# Nanobody Binding to a Helix-and-Loop Patch on a Bacterial Amidase

The surface that the binder covers is a small patch where the end of a helix runs into a polar loop and then into a strand. It belongs to N-acetylmuramoyl-L-alanine amidase from Flavobacterium, one of a family of enzymes that cut the bond between sugar chains and peptides in the bacterial cell wall. The binder is a nanobody, a single antibody domain that makes contact through three variable loops (CDR1, CDR2 and CDR3) and parts of its framework. All structures and binding outcomes below are computed; none has been measured in a laboratory.

Target sequence: MKKSIPLFLTCAALVSFAFVKPDTKTTKQINVVIDAGHGGTDFGATSSSGTEKLIVEQITTKIKFLNKNENIVIHLTRNEDKYISLSDRTAIINNIKPDLVLSLHVNQSANLAKSGMEFYVANESVASEKSILIANALRTKFSQNNTLKSSEVKKAPFFILKKSVAPAVLVELGYMSNLDDREYLINDLEQNKIAATIVAFISELK

Starting binder sequence: EVQLVESGGGVVQPGGSLRLSCVASRIGSNIGLMAWYRQTPGNQRDWLATIESNGLADYADSVKGRFTVSRDNAKNTVYLQMNSLRPEDTALYYCRDQQNNYWGQGTLVTVSS

Modelled complex:
């Protein structure tokens, strides 16, 4: 009579797989920092129907909601209505050393006719070349999925872009001073489309 | 630090039901965006459901209509009601603080006759 040694090994193997902690993944994680501009006492651009700080916070919450992939880890510079300095934002970014930084903003102009999305990269940074490639790809993704037009990718000496060690893009989502842009940006369904575009773009990075 | 503790796993027959709980401890009332995932050996964790602080929820197609996520904010607890369980629902089930990227330890669900 053969004793059930093979059966015990089979049962032990099945039980071991069923009870093994699942943090032994081999798939590379993609780390993205989403920087919701302003917060707390810093309202950013303002209007009678919305504030920059609230619009960008609402969009980042939707980005977190829509992300279903465990291999994409989204970090926020803020997850509530609080003030965070530019240097603290860059310290968070540079401690994480993410694959991408997206800084979300809403523009404002004395010229009420100015409208549309704008994409910025640093003049010079450690990751300038990669930032330009990502900004152009992100701009293209938005043009396919959203209604606001955008200009060509621009360079600017924004602190968060300049001081980031990772590829970084600042996105002006539209103009608070423009009535049509503002109505678009405060609309819950349009915010959800903006967030979905960003999540889809991030998912395509690997 | 946030600590998430899942419970309510066990062995159930096909067609049965279980309710999982996830209790957030060591933080006050600040559970925000929460999610449920599951994992089979050798695979990535699969997303099942996400629930906002106001109760708005979304579900993976594979569980829609069978699973329901809910929350009790006063207790810092999120639930997963699992009905019409199938053998392919056998997995380690995880609660996630989706807002802050914390994972629980998992609770085992086994669906077998």
């Amino acid at each position: 009579m053969k004793k059930s040694i093979p059966l015990f090994l089979t049962c032990a193997a099945l039980v071991s797989f069923a009870f093994v902690k699942p943090d032994t993944k081999t798939t590379k994680q993609i780390n993205v920092v989403i920087d919701a501009g302003h917060g707390g006492t810093d309202f950013g651009a303002t209007s009678s129907s919305g504030t920059e700080k609230l619009i960008v916070e609402q969009i980042t919450t939707k980005i977190k909601f829509l992300n279903k992939n465990e291999n994409i880890v989204i970090h926020l510079t803020r997850n509530e209505d609080k003030y965070i300095s530019l240097s603290d934002r860059t310290a968070i970014i540079n401690n994480i050393k993410p694959d991408l930084v997206l800084s979300l903003h809403v523009n404002q102009s004395a010229n009420l006719a100015k409208s549309g999305m704008e994409f910025y990269v640093a003049n010079e940074s450690v990751a300038s070349e990669k930032s330009i490639l990502i900004a152009n790809a992100l701009r293209t993704k938005f043009s396919q999925n959203n209604t606001l037009k955008s200009s060509e990718v621009k360079k600017a000496p924004f602190f968060i872009l300049k001081k980031s060690v990772a590829p970084a893009v600042l996105v002006e989502l539209g103009y608070m001073s423009n009535l049509d842009d503002r109505e678009y940006l405060i609309n819950d369904l349009e915010q959800n489309k903006i967030a979905a575009t960003i999540v889809a773009f991030i998912s395509e990075l690997k | 630090e946030v600590q998430l503790v899942e419970s309510g796993g066990g062995v159930v027959q096909p067609g049965g039901s279980l309710r999982l709980s996830c209790v957030a401890s060591r933080i006050g009332s600040n559970i925000g965006l929460m999610a449920w995932y599951r994992q089979t050996p050798g695979n990535q964790r699969d997303w099942l459901a996400t629930i906002e602080s106001n109760g708005l929820a979304d579900y993976a197609d594979s569980v829609k209509g069978r699973f329901t996520v809910s929350r009790d904010n006063a207790k810092n607890t999120v639930y997963l009601q699992m009905n019409s369980l199938r053998p392919e629902d056998t997995a380690l089930y995880y609660c996630r603080d989706q807002q802050n990227n914390y994972w629980g330890q998992g609770t085992l669900v086994t669906v077998s006759s």

Residues are numbered sequentially along each chain. On the target, Lys64 and Phe65 sit on the helix, Asn67 to Asn71 form the loop, and Ile72 to His75 lie in the strand. The patch thus offers a positive charge, an exposed aromatic ring, a negative charge at Glu70, and a run of backbone able to hydrogen-bond.

In the starting model, the binder's Leu33 (CDR1) rests against the target's Lys64 and Phe65, while Thr50, Glu52 and Asp58 (CDR2) surround Phe65. The binder's framework residue Arg45 forms a salt bridge with the target's Glu70. From CDR3, Gln98, Gln99 and Asn101 all hydrogen-bond with the target around Lys64. Each step below changes the running best, meaning the best-ranked design so far.

Step 1. The mutations Ala57Thr (CDR2) and Gln99Asp (CDR3), within the binding region of the binder, are together predicted to favor binding to the target. Position 57 has only marginal contact with the target's Phe65 before and after. At position 99, the glutamine's backbone hydrogen-bonds to the target's Lys64 and its side chain lies against Asn79; the aspartate instead forms a salt bridge with Lys64. Opposite charges plausibly help here, although the two mutations are not separated. The binder's Arg96 also gains a side-chain hydrogen bond to the backbone of the target's Asn69, while Gln98 loses its bonds to Lys64. Thr57 and Asp99 enter the running best.

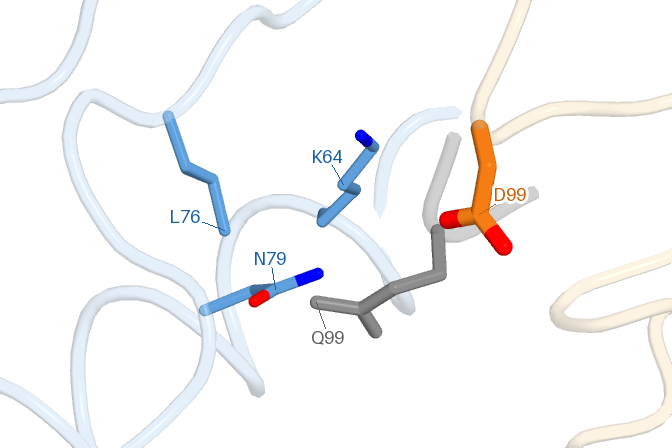
Close-up of Gln99Asp, with the old side chain in gray, the new one in orange, and the target's Lys64, Leu76 and Asn79 in blue. In every panel, a dashed line is a polar contact in that particular model; the text counts only contacts that most of the models share.

Step 2. Change: Thr50Val (CDR2) with Asp99Gly (CDR3). Predicted effect on the binder's hold on the target: much looser. In the running best, the binder's Thr50 sits against the target's Phe65, and Asp99 pairs with Lys64. The model finds no placement of the variant that it can trust, so there are no new contacts to read. Glycine has no side chain with which to answer the lysine's charge, which may contribute, but this pair alone cannot divide the blame. The running best is unchanged.

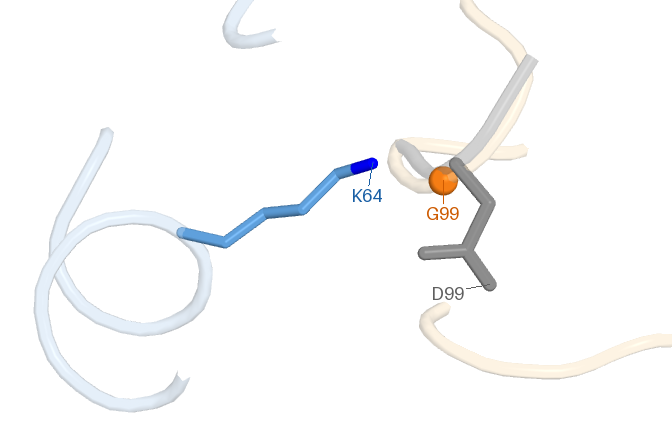
Close-up of Asp99Gly, with the variant laid onto the earlier design's pose beside the target's Lys64.

Step 3. If we introduce Leu33Met (CDR1) and Arg96Ile (CDR3), what we will see, according to the prediction, is much looser binding. Before the change, the binder's Leu33 covers the target's Lys64 and Phe65. Arg96 lies against Glu70, and its side chain hydrogen-bonds to the backbone of Asn69, Glu70 and Ile72. No reliable pose emerges for the variant. Isoleucine is uncharged and cannot make those side-chain hydrogen bonds, a likely part of the problem, though the methionine's share is unknown. Neither mutation is kept.

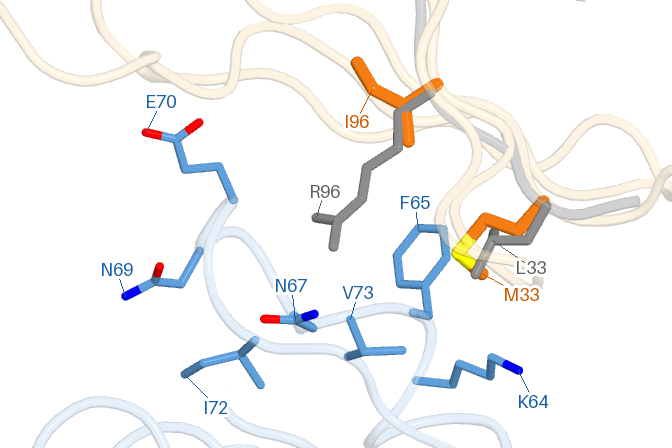
Close-up of Arg96Ile and Leu33Met, laid onto the earlier design's pose, with the target's Lys64, Phe65, Asn67, Asn69, Glu70, Ile72 and Val73.

Step 4. The binder is altered by Leu33Val (CDR1). Its predicted grip on the target is thereby greatly loosened. Leucine at this position covers the target's Lys64 and Phe65 together. Valine is also greasy but smaller, so it probably fills less of the space over them. The model does not settle on a dependable placement, so this remains an inference. Leu33 stays in the running best.

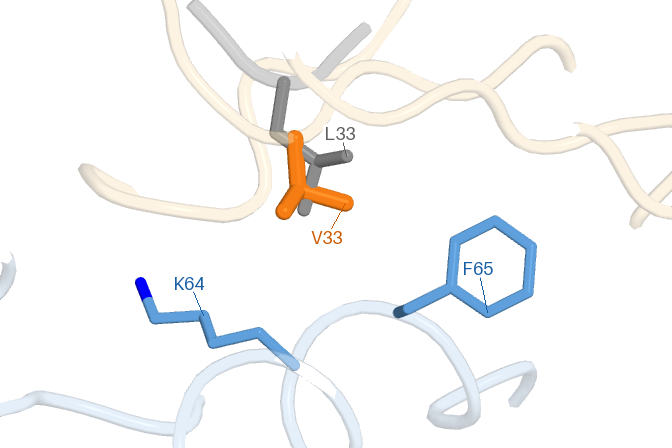
Close-up of Leu33Val beside the target's Lys64 and Phe65.

Step 5. Arg96Lys (CDR3), within the binding region of the binder, is predicted to disfavor binding to the target strongly. The arginine's side chain hydrogen-bonds to the backbone of the target's Asn69, Glu70 and Ile72, and it also lies against Glu70. Lysine keeps the positive charge but has a single amine in place of arginine's broader hydrogen-bonding group, so it probably cannot serve the same stretch of backbone. The variant's own contacts cannot be read, because its pose is not trustworthy. Arg96 is retained.

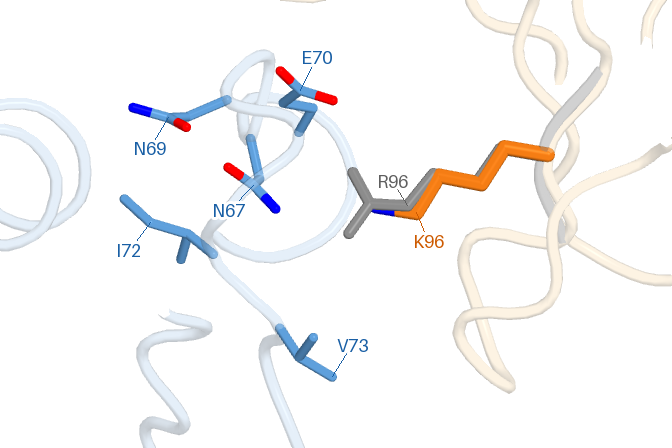
Close-up of Arg96Lys, laid onto the earlier design's pose, with the target's Asn67, Asn69, Glu70, Ile72 and Val73.

Step 6. Change: Asp99Gly (CDR3), this time alone. Predicted effect on the binder's hold on the target: looser. The aspartate's salt bridge with the target's Lys64 disappears, and only a hydrogen bond from the glycine's backbone to that lysine takes its place. The whole pose shifts, and the binder's Arg96 loses its contacts with Asn69 and Glu70. Loss of the negative charge is a reasonable explanation. The setback is smaller than in step 2, where Thr50Val was also present, which suggests that valine at position 50 adds harm. Asp99 remains.

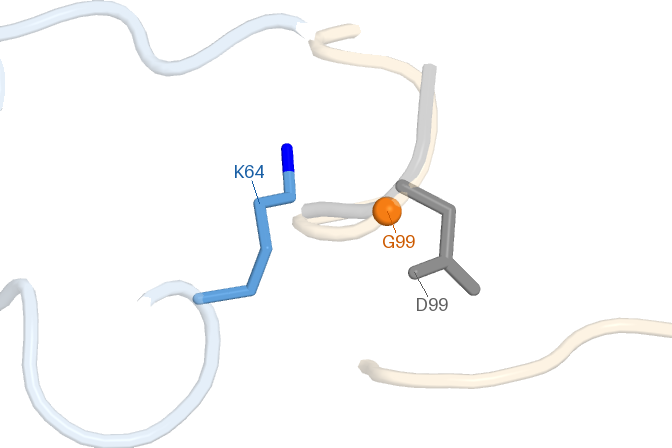
Close-up of Asp99Gly, with the old binder laid onto the new pose, beside the target's Lys64.

Step 7. If we introduce Gln98Phe (CDR3), what we will see in the prediction is much looser binding. In the running best, the glutamine's side chain hydrogen-bonds to the backbone of the target's Asn67, in the polar loop. Phenylalanine is bulky and aromatic, with no polar group on its side chain to replace that bond, which probably counts against it. The model offers no pose firm enough to show where the ring goes. Gln98 is kept.

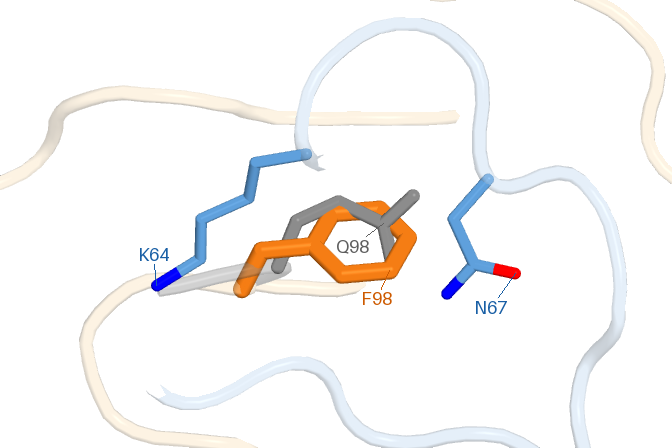
Close-up of Gln98Phe, laid onto the earlier design's pose, with the target's Lys64 and Asn67.

Step 8. The binder is altered by Asn101Gly (CDR3). Its grip on the target is thereby tightened, by prediction. The asparagine hydrogen-bonds to the target's Gln29 and rests against Val73; the glycine retains only slight contact with either. Meanwhile the binder's neighboring Asp99 now lies against Lys64 as well as pairing with its charge. That closer fit may be part of the gain, but the contacts at position 101 itself do not explain it. Gly101 joins Thr57 and Asp99 in the running best.

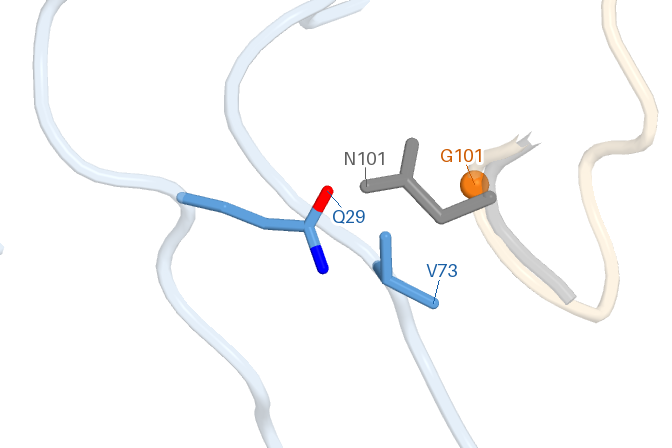
Close-up of Asn101Gly, with the old binder laid onto the new pose, beside the target's Gln29 and Val73.

Step 9. Asp99Glu (CDR3), within the binding region of the binder, is predicted to disfavor binding to the target strongly. On paper little changes: aspartate and glutamate carry the same charge, and both are modelled lying against the target's Lys64 and forming a salt bridge with it. The listed contacts therefore do not explain the result. The glutamate's side chain is longer, and this site may have little tolerance for the extra length. Asp99 stays.

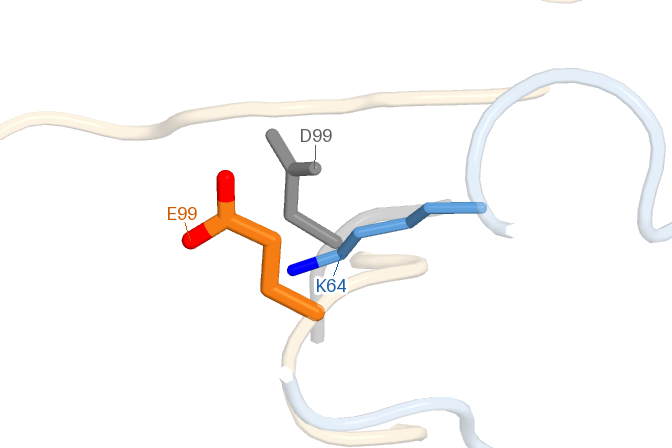
Close-up of Asp99Glu beside the target's Lys64.

Step 10. Change: Asp99Ser (CDR3). Predicted effect on the binder's hold on the target: much looser. Serine is small and polar, but it has no charge, so it cannot replace the aspartate's salt bridge with the target's Lys64. That is the likeliest reason, though the variant's pose is too uncertain to confirm it. The running best is unchanged.

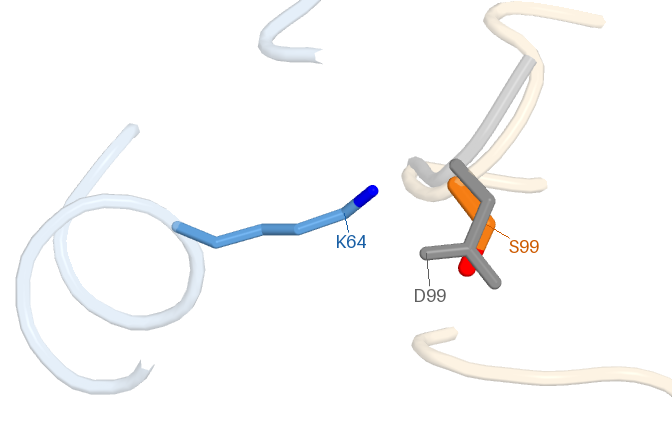
Close-up of Asp99Ser, laid onto the earlier design's pose, beside the target's Lys64.

Step 11. If we introduce Asp99Phe (CDR3), what we will see, as modelled, is much looser binding. The aspartate pairs with the target's Lys64 through its charge. Phenylalanine brings a large aromatic ring and no charge, so the salt bridge must go, and the added bulk may be unwelcome too. Again the model cannot place the variant with confidence. Asp99 is retained.

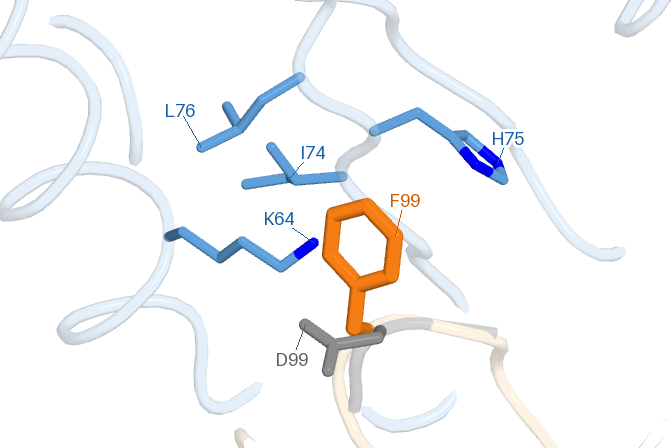
Close-up of Asp99Phe, laid onto the earlier design's pose, with the target's Lys64, Ile74, His75 and Leu76.

Step 12. The binder is altered by Arg96Lys (CDR3), the mutation of step 5, now in a background that includes Gly101. Its predicted grip on the target is thereby greatly loosened. The arginine still hydrogen-bonds through its side chain to the backbone of the target's Asn69, Glu70 and Ile72, and the lysine again yields no dependable pose. The same inference holds: positive charge alone does not replace arginine's wider hydrogen-bonding ability. Arg96 remains.

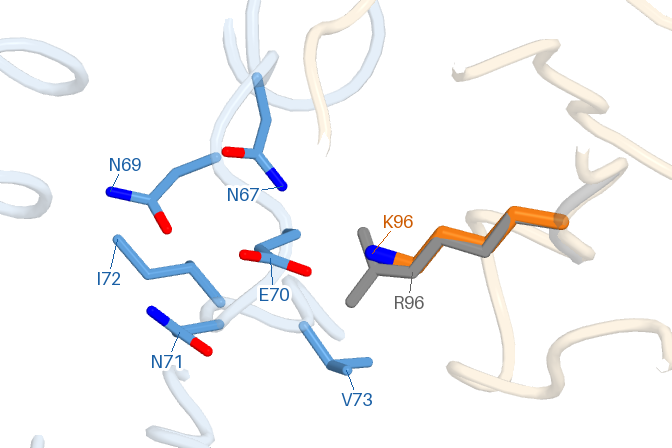
Close-up of Arg96Lys, laid onto the earlier design's pose, with the target's Asn67, Asn69, Glu70, Asn71, Ile72 and Val73.

Step 13. Glu52Asp (CDR2), within the binding region of the binder, is predicted to favor binding to the target. Both side chains are negatively charged and both lie against the target's Phe65; aspartate is simply shorter. The shorter chain may fit better beside the ring, but the contacts, being of the same kind before and after, do not show why. Asp52 joins Thr57, Asp99 and Gly101 in the running best.

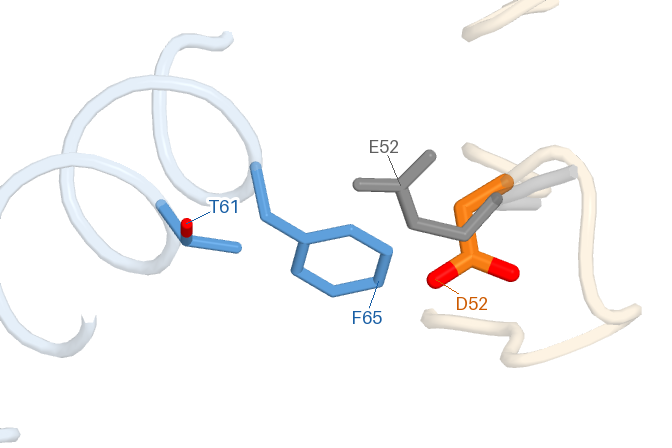
Close-up of Glu52Asp beside the target's Thr61 and Phe65.

Step 14. Change: Asp58Val (CDR2) with Asn100Phe (CDR3). Predicted effect on the binder's hold on the target: looser. Valine at position 58 still rests against the target's Phe65, as the aspartate does, and position 100 has only faint contact with Val73 either way. The visible loss is elsewhere: the binder's Arg96 no longer hydrogen-bonds to the backbone of Asn69. Why that follows is unclear, and the two mutations cannot be told apart. Neither is carried forward.

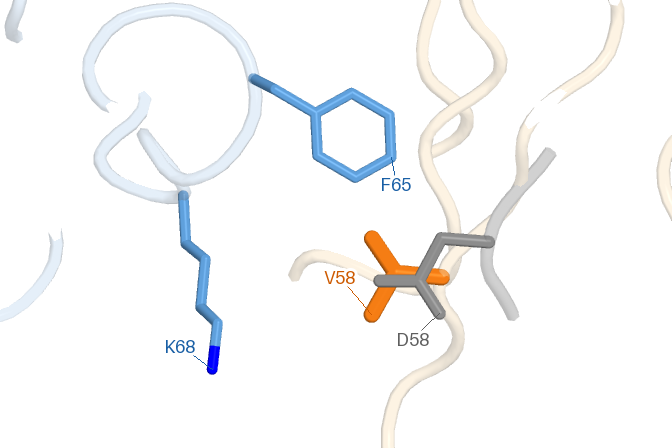
Close-up of Asp58Val beside the target's Phe65 and Lys68.

Step 15. If we introduce Arg96Tyr (CDR3), what we will see, by prediction, is much looser binding. Tyrosine is aromatic and has a hydroxyl group, but it lacks arginine's positive charge and its broader capacity for hydrogen bonds. It is therefore unlikely to replace the arginine's links to the backbone of the target's Asn69, Glu70 and Ile72, or its contact with Glu70. No trustworthy pose is available to test this. Arg96 stays.

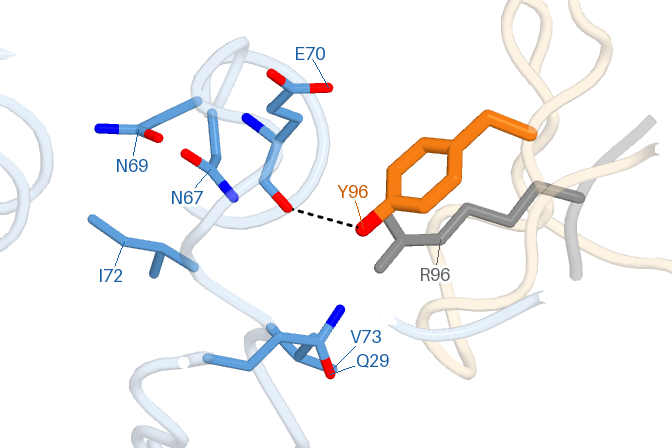
Close-up of Arg96Tyr with the target's Gln29, Asn67, Asn69, Glu70, Ile72 and Val73.

Step 16. The binder is altered by Asp58Gly (CDR2). Its predicted grip on the target is thereby loosened. The aspartate lies against the target's Phe65, whereas glycine, with no side chain, has only a trace of contact there, and the pose shifts. Losing cover over the aromatic ring is a plausible cause. Asp58 is kept.

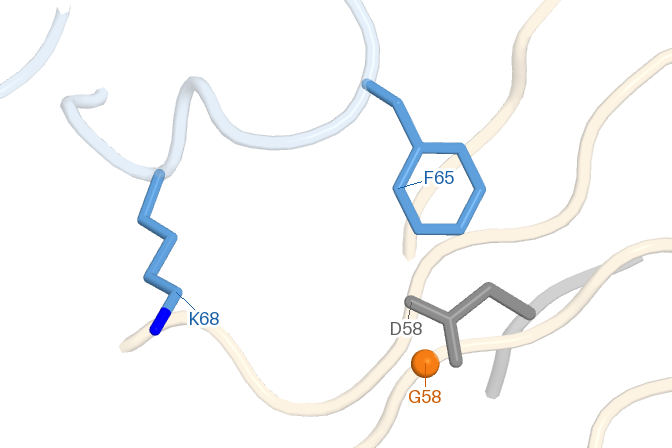
Close-up of Asp58Gly beside the target's Phe65 and Lys68.

Step 17. The mutations Asp58Asn (CDR2) and Asp99Gln (CDR3), within the binding region of the binder, are together predicted to disfavor binding to the target strongly. Each swaps a negative charge for a neutral amide. At position 99 this removes the partner of the target's Lys64, which probably matters; at position 58 the aspartate had been resting against Phe65. With both changed at once and no reliable pose, their shares stay unknown. The running best is unchanged.

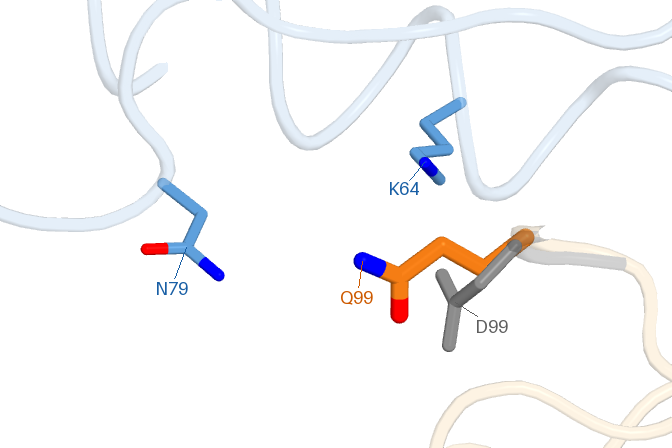
Close-up of Asp99Gln, laid onto the earlier design's pose, with the target's Lys64 and Asn79.

Step 18. Change: Asn100Pro (CDR3). Predicted effect on the binder's hold on the target: much looser. Asparagine at position 100 has only slight contact with the target's Val73. Proline touches Val73 and Gln29 just as lightly, and the binder's Asp99 even gains a hydrogen bond to His75. Nothing in these contacts accounts for so large a loss. Asn100 remains.

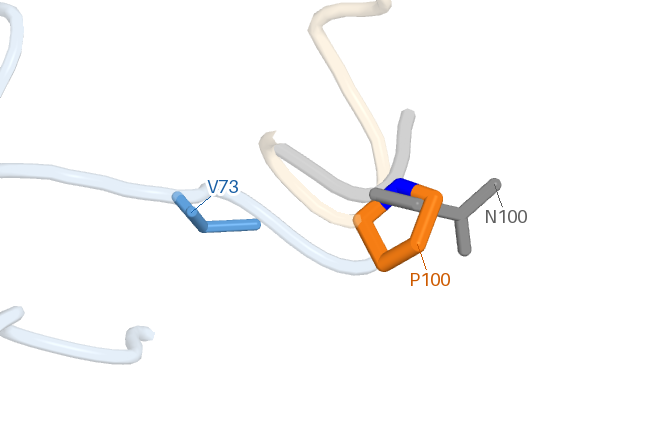
Close-up of Asn100Pro beside the target's Val73.

The overall best is therefore the design from step 13, which carries Glu52Asp, Ala57Thr, Gln99Asp and Asn101Gly. It is predicted to bind far better than the starting design, and its modelled interface is confident.

Best binder sequence: EVQLVESGGGVVQPGGSLRLSCVASRIGSNIGLMAWYRQTPGNQRDWLATIDSNGLTDYADSVKGRFTVSRDNAKNTVYLQMNSLRPEDTALYYCRDQDNGYWGQGTLVTVSS

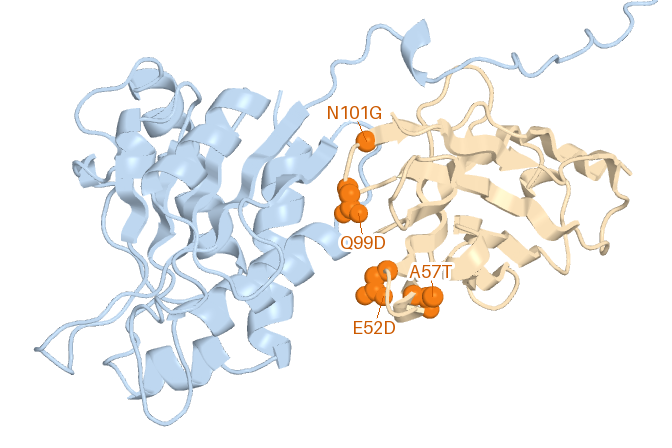
The whole complex, with the target in pale blue, the binder in pale orange, and the side chains that differ from the start as orange spheres.

What does this target want from a binder? The predictions favor matching each part of the patch with its own chemistry. At the target's Lys64, they favor a short, negatively charged side chain at binder position 99. Glycine, serine and phenylalanine all fare worse there, and so does the longer glutamate, even though it keeps the salt bridge. Glutamine also fails, but only in company with a change at position 58.

Along the target's loop and into the strand, the predictions favor arginine at binder position 96, whose side chain reaches the backbone of Asn69, Glu70 and Ile72. Lysine fails twice and tyrosine once; isoleucine fails too, though alongside another mutation. Gln98 holds the backbone of Asn67, and phenylalanine is a poor substitute. The framework's Arg45, never varied here, keeps its salt bridge with Glu70 in the best model.

Around the target's Phe65, the predictions favor leucine at binder position 33 over the smaller valine, and aspartate at positions 52 and 58. Removing the side chain at 58 is unfavorable; the valine and asparagine tried there came with other changes, so their effects are less certain. Thr50 also seems worth keeping, on indirect evidence.

Two lessons concern residues with little contact of their own. Glycine is favored over asparagine at position 101 despite touching the target less, while proline at position 100 is strongly disfavored despite similar contacts. The benefit of Thr57 is unproven, because it arrived together with Asp99. In short, the predictions favor keeping the charge and hydrogen-bonding partners in place, covering Phe65, and avoiding bulky or uncharged replacements at position 99. They also warn that a list of contacts does not always reveal why one design outranks another.